# Side-chain replacements in a minibinder against a Lactobacillus selangorensis protein

The target is the BS ykrK family protein from Lactobacillus selangorensis, or possibly one domain of it.

Target sequence: MKRGTTMTSFQTWRRTFQQQRMPAWDELPDLELYMDQVISKVNQYLDPILQTQITKTMINSYVKKELVERPVKKRYTRNQLAELLMISFYKTVFSLDEIQKMLTRMTAHQPLEAAYSHWIELVNAELSALDKPTELPSETPSLQMSQQIAIRTVLYKLVSTALIQVDPQSN

Starting binder sequence: MSYYEKVDPKLFEELKKKVKEIKKELYEEGKIPSPVFDEDDISDVRWAARYAQRNGGSEEAIEDILEDVRENIIEENQ

Every structure and binding outcome described here comes from computation, and nothing has been measured.

## The N-terminal loop and helix 2

The first variant carries p.Tyr3Val in the binder's N-terminal loop, where Tyr3 only grazes target Thr104 and Thr107. With this replacement, the binder is predicted to bind far more readily, and the variant becomes the baseline. The pose shifts: Val3 lies against target Glu66, Val68 and Glu69, and its backbone hydrogen-bonds to Glu83. Binder Met1 leaves target Glu83 and Leu103 for Glu69 and Asn79, while binder Ser2 gains a hydrogen bond to Glu83. A smaller side chain probably lets the whole N-terminus settle closer to the target.

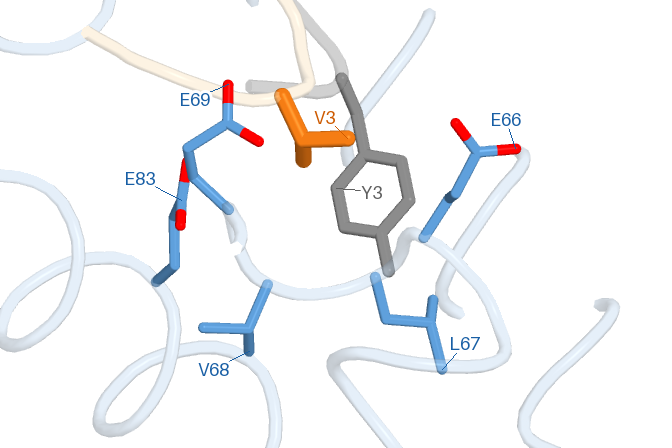
The p.Tyr3Val replacement beside target Glu66, Leu67, Val68, Glu69 and Glu83, with the old binder overlaid on the new pose, the old side chain gray, the new one orange and target residues blue. Here and below, any dashes link polar atoms that lie close in one sampled model; the description keeps to bonds found in a majority of the models.

In helix 2, p.Trp47Phe replaces an indole that rests on target Arg70 and Val72 and hydrogen-bonds to the Arg70 backbone. Per the model, affinity probably stays about the same, and the baseline is unchanged. Phe47 keeps the packing without the hydrogen bond, and binder Asp68 loses its salt bridge to target Lys73. The ring surface therefore seems to matter more than the indole NH.

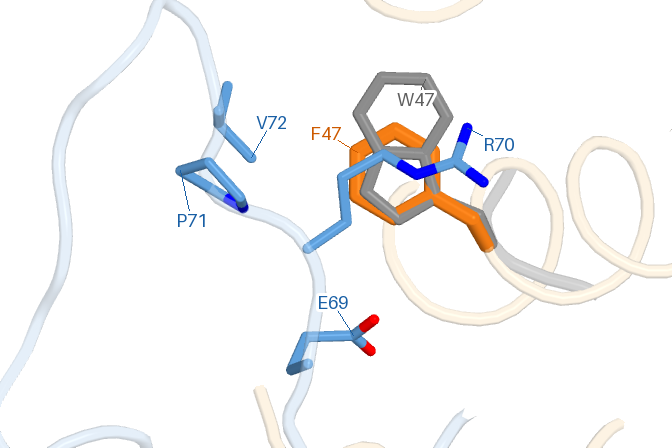
Close-up of p.Trp47Phe with target Glu69, Arg70, Pro71 and Val72.

One turn along, p.Arg50Gln removes an arginine that forms salt bridges with target Glu66 and Glu69. If tested, this variant should come out far behind the baseline, and it is dropped. The prediction yields no reliable placement for the binder, so there are no new contacts to interpret. Glutamine is shorter and uncharged, and presumably cannot substitute for a cation between these carboxylates.

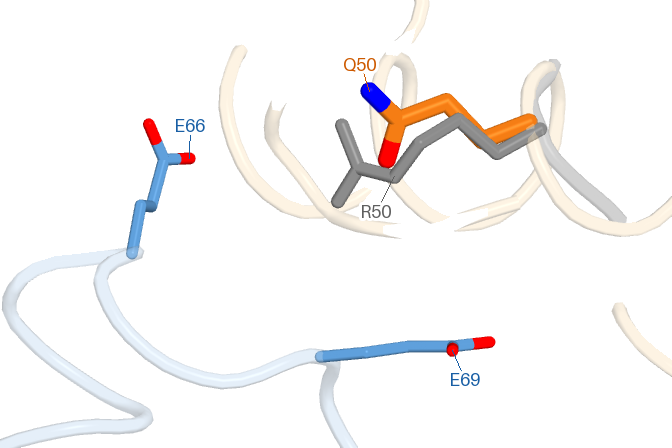
Close-up of p.Arg50Gln with target Glu66 and Glu69.

The replacement p.Arg46Glu reverses the charge of a helix 2 residue that pairs with target Glu66. The binder is now expected to bind less readily, so Arg46 stays. Glu46 sits close to the like charge of Glu66, and binder Arg50 also loses its bridge to that residue. Repulsion is the likely cause, and new hydrogen bonds from binder Ser43 do not appear to offset it.

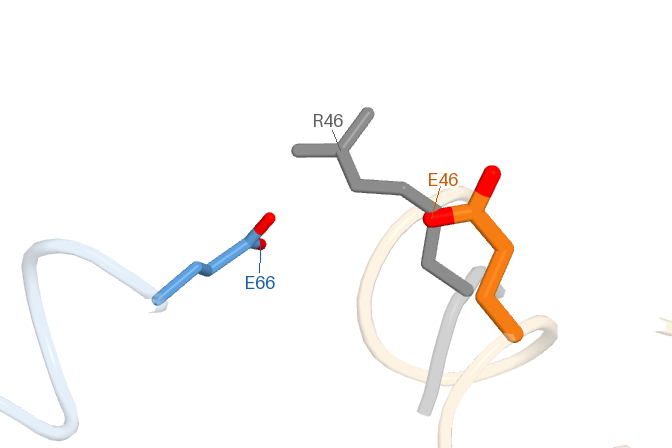
Close-up of p.Arg46Glu with target Glu66.

## The N-terminal loop near target Glu83

The next variant, p.Val3Arg, replaces the valine that contacts target Glu66, Val68 and Glu69 and bonds to Glu83 through its backbone. The model suggests a large fall in affinity, and Val3 is retained. Arg3 forms a salt bridge with Glu83 and hydrogen bonds to the backbone of Glu66 and Leu67. However, binder Met1 loses its hold on Glu69 and Asn79, and Ser2 its bond to Glu83. Although its charge suits the site, arginine, like the original tyrosine, is probably too large for its neighbors to seat properly.

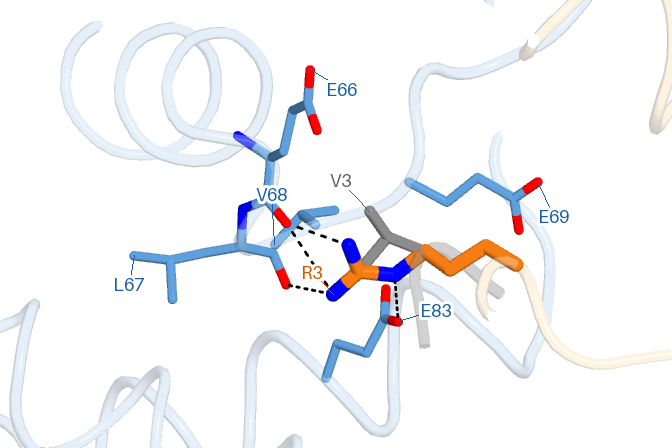
Close-up of p.Val3Arg with target Glu66, Leu67, Val68, Glu69 and Glu83.

With p.Ser2Arg, the binder gives up a serine that hydrogen-bonds to target Glu83 and touches Leu112. In a test, the variant would be expected to trail the baseline by a wide margin, and it is set aside. Arg2 reaches instead to target Asn79 and Glu69, forming a salt bridge with the latter. Binder Met1 loses its contacts with those same residues, and Val3 leaves Val68. The long side chain appears to displace existing interactions.

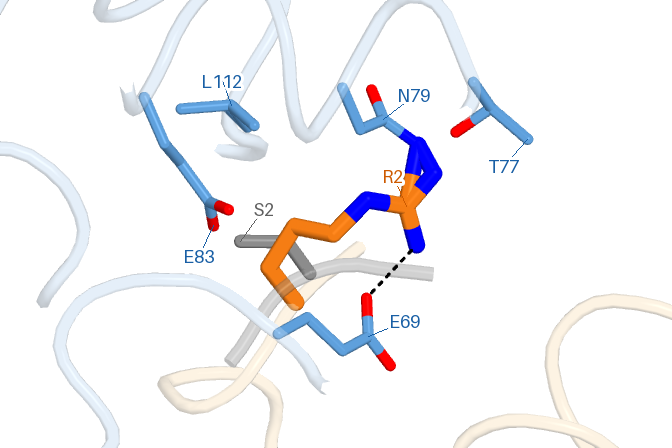
Close-up of p.Ser2Arg with target Glu69, Thr77, Asn79, Glu83 and Leu112.

The replacement p.Tyr4Ile acts on a tyrosine that nestles among target Leu67, Glu83, Leu103 and Thr107 and hydrogen-bonds to the Leu67 backbone. Predicted binding is now much weaker, and the baseline stands. The pose shifts, leaving Ile4 against target Ala108, while binder Met1 and Ser2 lose their hydrogen bonds. Isoleucine has neither the reach nor the hydroxyl of tyrosine, which suggests that Tyr4 anchors the loop.

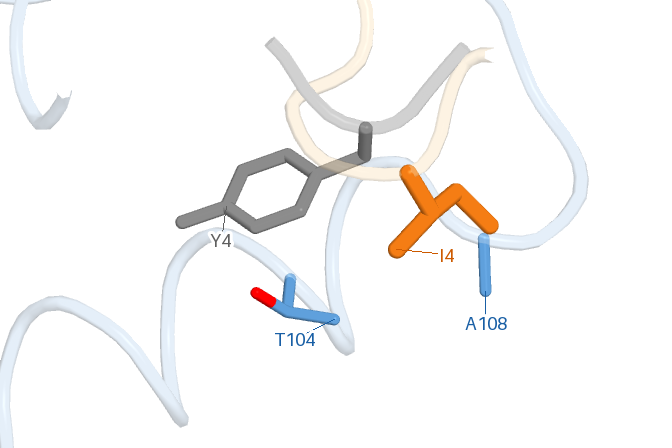
Close-up of p.Tyr4Ile with target Thr104 and Ala108, the old binder overlaid on the new pose.

## Helices 2 and 3

In p.Trp47Leu, an aliphatic side chain replaces the indole that covers target Arg70 and Val72 and bonds to the Arg70 backbone. According to the model, this probably lowers affinity, and it is not kept. Leu47 still touches both residues, as well as Glu69, but binder Ser43 loses a hydrogen bond to Arg70 and binder Asp68 moves its salt bridge from Lys73 to Arg70. Since phenylalanine is tolerated, a flat ring may suit this surface better than a branched chain.

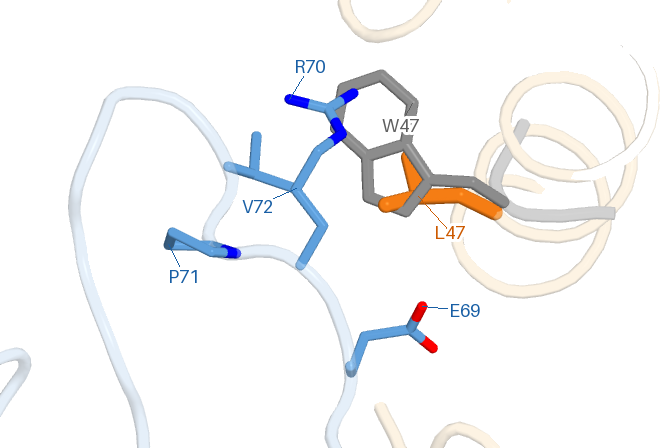
Close-up of p.Trp47Leu with target Glu69, Arg70, Pro71 and Val72.

Further along helix 2, p.Arg54His changes a residue that in the baseline makes only marginal contact with target Asn79. If tested, the variant should come out ahead, and it becomes the new baseline, joining His54 to Val3. His54 has no persistent contact with the target, so the contacts do not explain the gain.

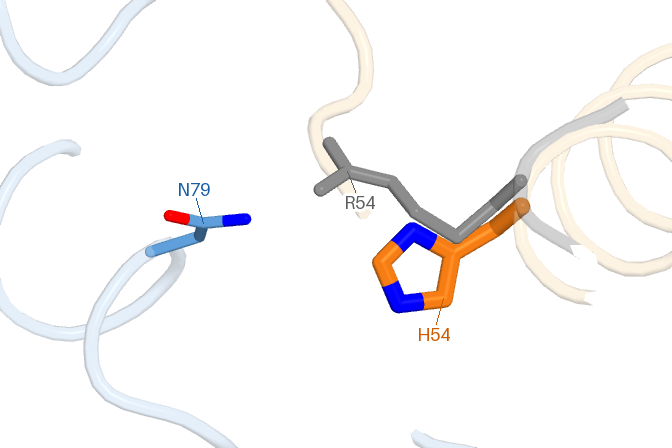
Close-up of p.Arg54His with target Asn79.

In helix 3, p.Ile65Tyr enlarges a side chain that sits against target Val72. The resulting binder is predicted to bind far less readily, and Ile65 stays. Tyr65 keeps the Val72 contact and adds packing and a hydrogen bond with Arg70, but the pose shifts. Binder Asp40 and Ser43 make new contacts with target Lys64, while Met1 and Ser2 lose their bonds to Asn79 and Glu83. The extra bulk probably repositions the binder at the expense of its N-terminus.

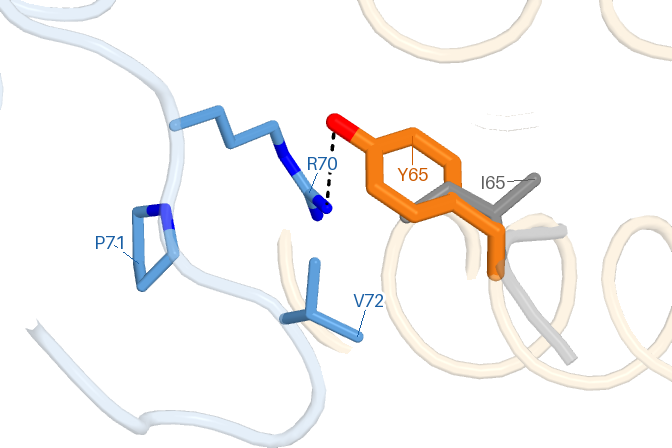
Close-up of p.Ile65Tyr with target Arg70, Pro71 and Val72, the old binder overlaid on the new pose.

## The N-terminus near target Asn79 and Leu67

The replacement p.Met1Tyr alters the binder's first residue, which lies along target Glu69 and hydrogen-bonds to Asn79 through its backbone. The model points to a large loss of affinity, and the variant is discarded. Tyr1 makes neither contact and rests on target Thr77 instead. Flexible methionine may fit a space that a rigid ring cannot.

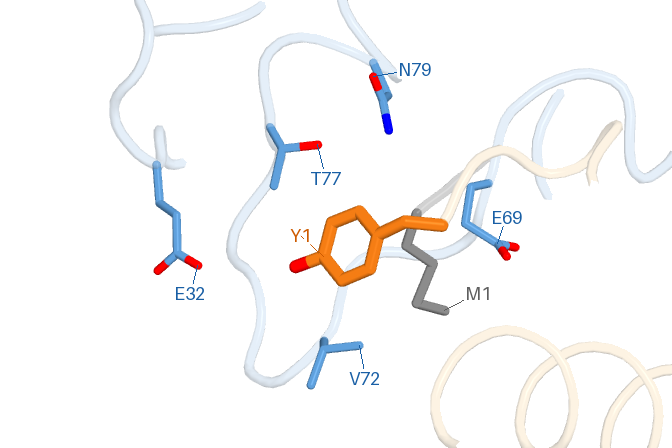
Close-up of p.Met1Tyr with target Glu32, Glu69, Val72, Thr77 and Asn79.

The variant p.Tyr4Leu again replaces the tyrosine that bonds to the target Leu67 backbone and contacts Leu67, Glu83, Leu103 and Thr107. Put to a test, it should fall well behind the baseline, so Tyr4 remains. Leu4 keeps Leu103 and Thr107 but no longer reaches Leu67 or Glu83, and binder Asp40 loses a salt bridge to target Lys64. Together with the isoleucine result, this implies that hydrophobicity alone is insufficient, although the roles of ring and hydroxyl are not separated.

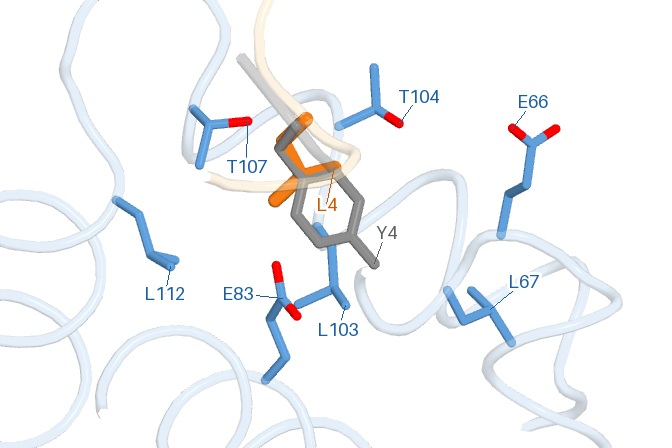
Close-up of p.Tyr4Leu with target Glu66, Leu67, Glu83, Leu103, Thr104, Thr107 and Leu112.

Next door, p.Glu5Arg reverses the charge of a loop residue that just brushes target Asn79. Modelled binding drops sharply, and the replacement is not carried forward. Arg5 forms a salt bridge with target Glu83 and hydrogen bonds to the Glu66 and Leu67 backbone. The pose shifts, however: binder Val3 moves to Ala108, Tyr4 moves to Leu112, and Met1 and Ser2 lose their hydrogen bonds. Arginine seems to compete for the site that the preceding residues already fill.

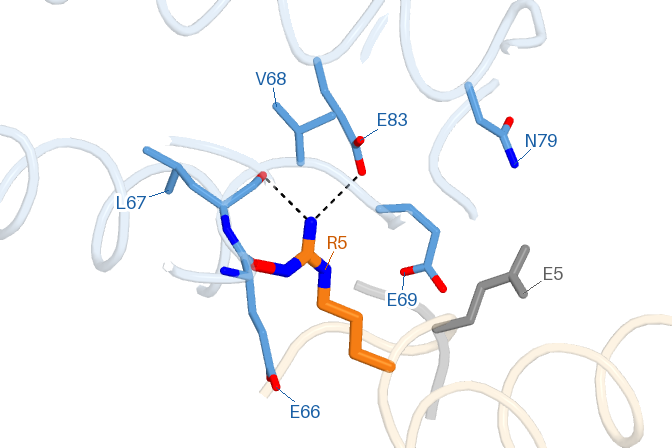
Close-up of p.Glu5Arg with target Glu66, Leu67, Val68, Glu69, Asn79 and Glu83.

## Around target Arg70

In helix 2, p.Asp44Phe replaces an aspartate that forms a salt bridge with target Arg70. Per the model, this probably raises affinity, and the baseline now carries Phe44 alongside Val3 and His54. Phe44 lies against Arg70, whose hydrogen bond passes from binder Ser43 to binder Asn72. Ser43 now touches target Glu66, and binder Asp68 bonds to the Lys73 backbone. An aromatic ring can cover arginine's aliphatic stem or attract its cation, which may be worth more than the salt bridge, especially as binder Glu76 also offers Arg70 a counter-charge.

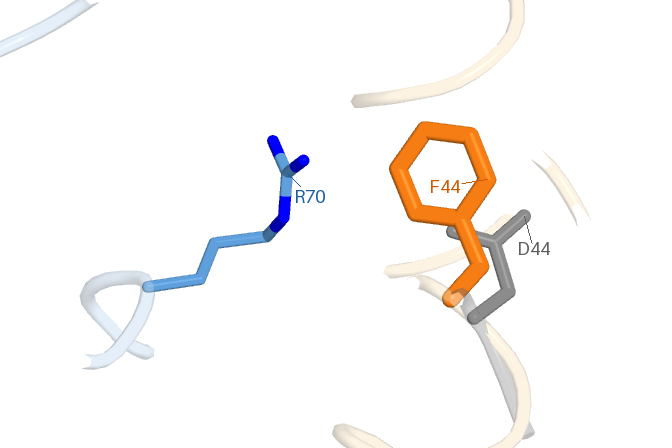
Close-up of p.Asp44Phe with target Arg70.

The replacement p.Glu76Lys reverses that helix 3 charge, whose partner is target Arg70. If tested, the variant should finish about level with the baseline, which keeps Glu76. Lys76 makes no lasting target contact, and the binder also loses the bonds from Asn72 to Arg70 and from Asp40 to Lys64. These polar interactions seem to contribute little, perhaps because a lysine near the helix end can turn toward solvent.

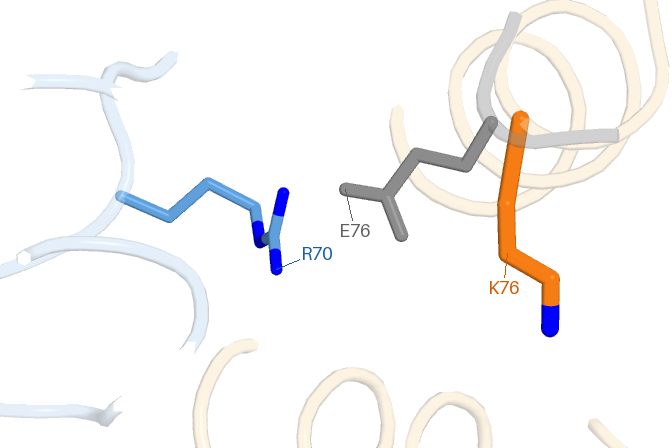
Close-up of p.Glu76Lys with target Arg70.

## Target Glu83 and the loop around Glu69

The variant p.Ser2Leu replaces the serine that hydrogen-bonds to target Glu83 and touches Leu112. This binder is predicted to bind less readily, and Ser2 is kept. Leu2 retains the Leu112 contact but has no hydroxyl for Glu83. Binder Val3 switches its backbone bond from Glu83 to Glu69, and Tyr4 also loses touch with Glu83. With arginine disfavored too, the position appears to need a small hydrogen-bonding side chain.

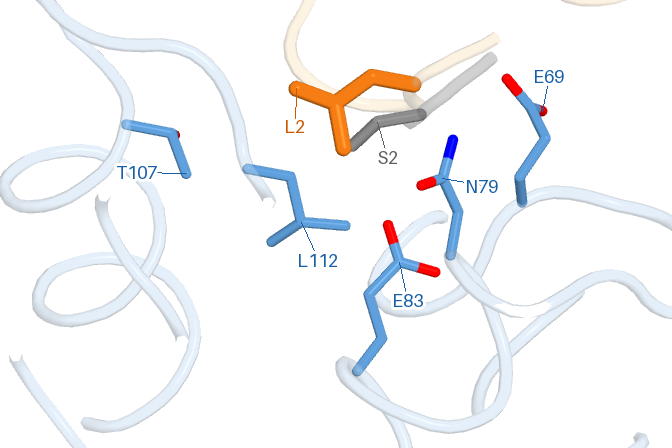
Close-up of p.Ser2Leu with target Glu69, Asn79, Glu83, Thr107 and Leu112.

The replacement p.Val3Ala trims a valine that now contacts target Glu66 through Glu69 and bonds to Glu83 by its backbone. In the model, affinity is probably little altered, and the baseline keeps Val3. Ala3 gives up Glu66 and Leu67 but preserves Val68, Glu69 and the backbone bond. Across tyrosine, arginine, valine and alanine, small size looks more important than the extent of packing.

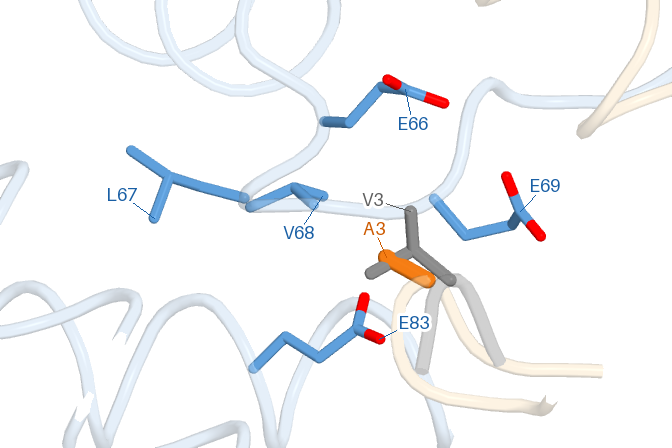
Close-up of p.Val3Ala with target Glu66, Leu67, Val68, Glu69 and Glu83.

With p.Trp47His, an imidazole replaces the indole that rests on target Arg70 and Val72 and bonds to the Arg70 backbone. A test should place this variant roughly level with the baseline, and Trp47 stays. His47 remains against Arg70 and hydrogen-bonds to Glu69, but loses Val72. Tryptophan, phenylalanine and histidine all appear to serve where leucine falls short, consistent with a preference for an aromatic ring beside Arg70.

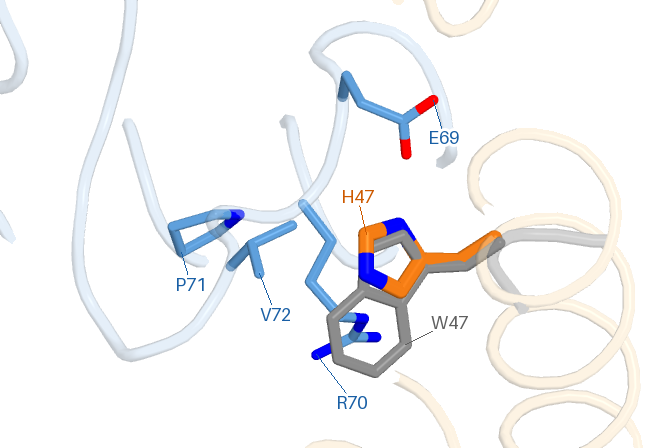
Close-up of p.Trp47His with target Glu69, Arg70, Pro71 and Val72.

## The interface as a whole

The best design is p.Tyr3Val/p.Asp44Phe/p.Arg54His. It is predicted to bind far better than the starting binder, and its interface is modelled with confidence.

Final binder sequence: MSVYEKVDPKLFEELKKKVKEIKKELYEEGKIPSPVFDEDDISFVRWAARYAQHNGGSEEAIEDILEDVRENIIEENQ

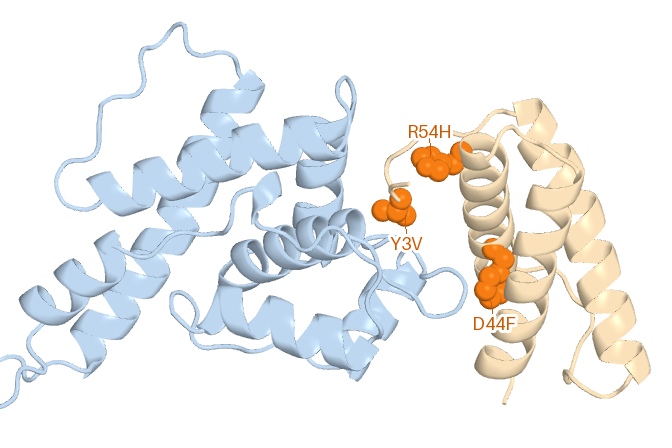
The whole final complex, with the target pale blue, the binder pale orange and the side chains that differ from the start as orange spheres.

The predictions favor a closely fitted N-terminus between the target's Glu66–Glu69 stretch and the helical residues Asn79, Glu83, Leu103, Thr107 and Leu112. On the binder, they prefer methionine at position 1, serine at 2 to bond with Glu83, a small residue such as valine or alanine at 3, and tyrosine at 4 to reach the Leu67 backbone.

On the binder's helices, the predictions favor arginines at 46 and 50 opposite target Glu66 and Glu69, aromatic rings at 44 and 47 against target Arg70, and isoleucine over tyrosine at 65 against target Val72. Histidine is preferred to arginine at 54 for no evident reason, and the charge at 76 matters little.

The changes to avoid, by these predictions, are added bulk at binder positions 1 to 3 or 65, the aliphatic replacements tried at 4 and 47, and loss of positive charge at 46 or 50. Arginine at 2, 3 or 5 is also disfavored despite the acidic target residues nearby: each forms a new salt bridge, but apparently at the cost of the loop's overall fit.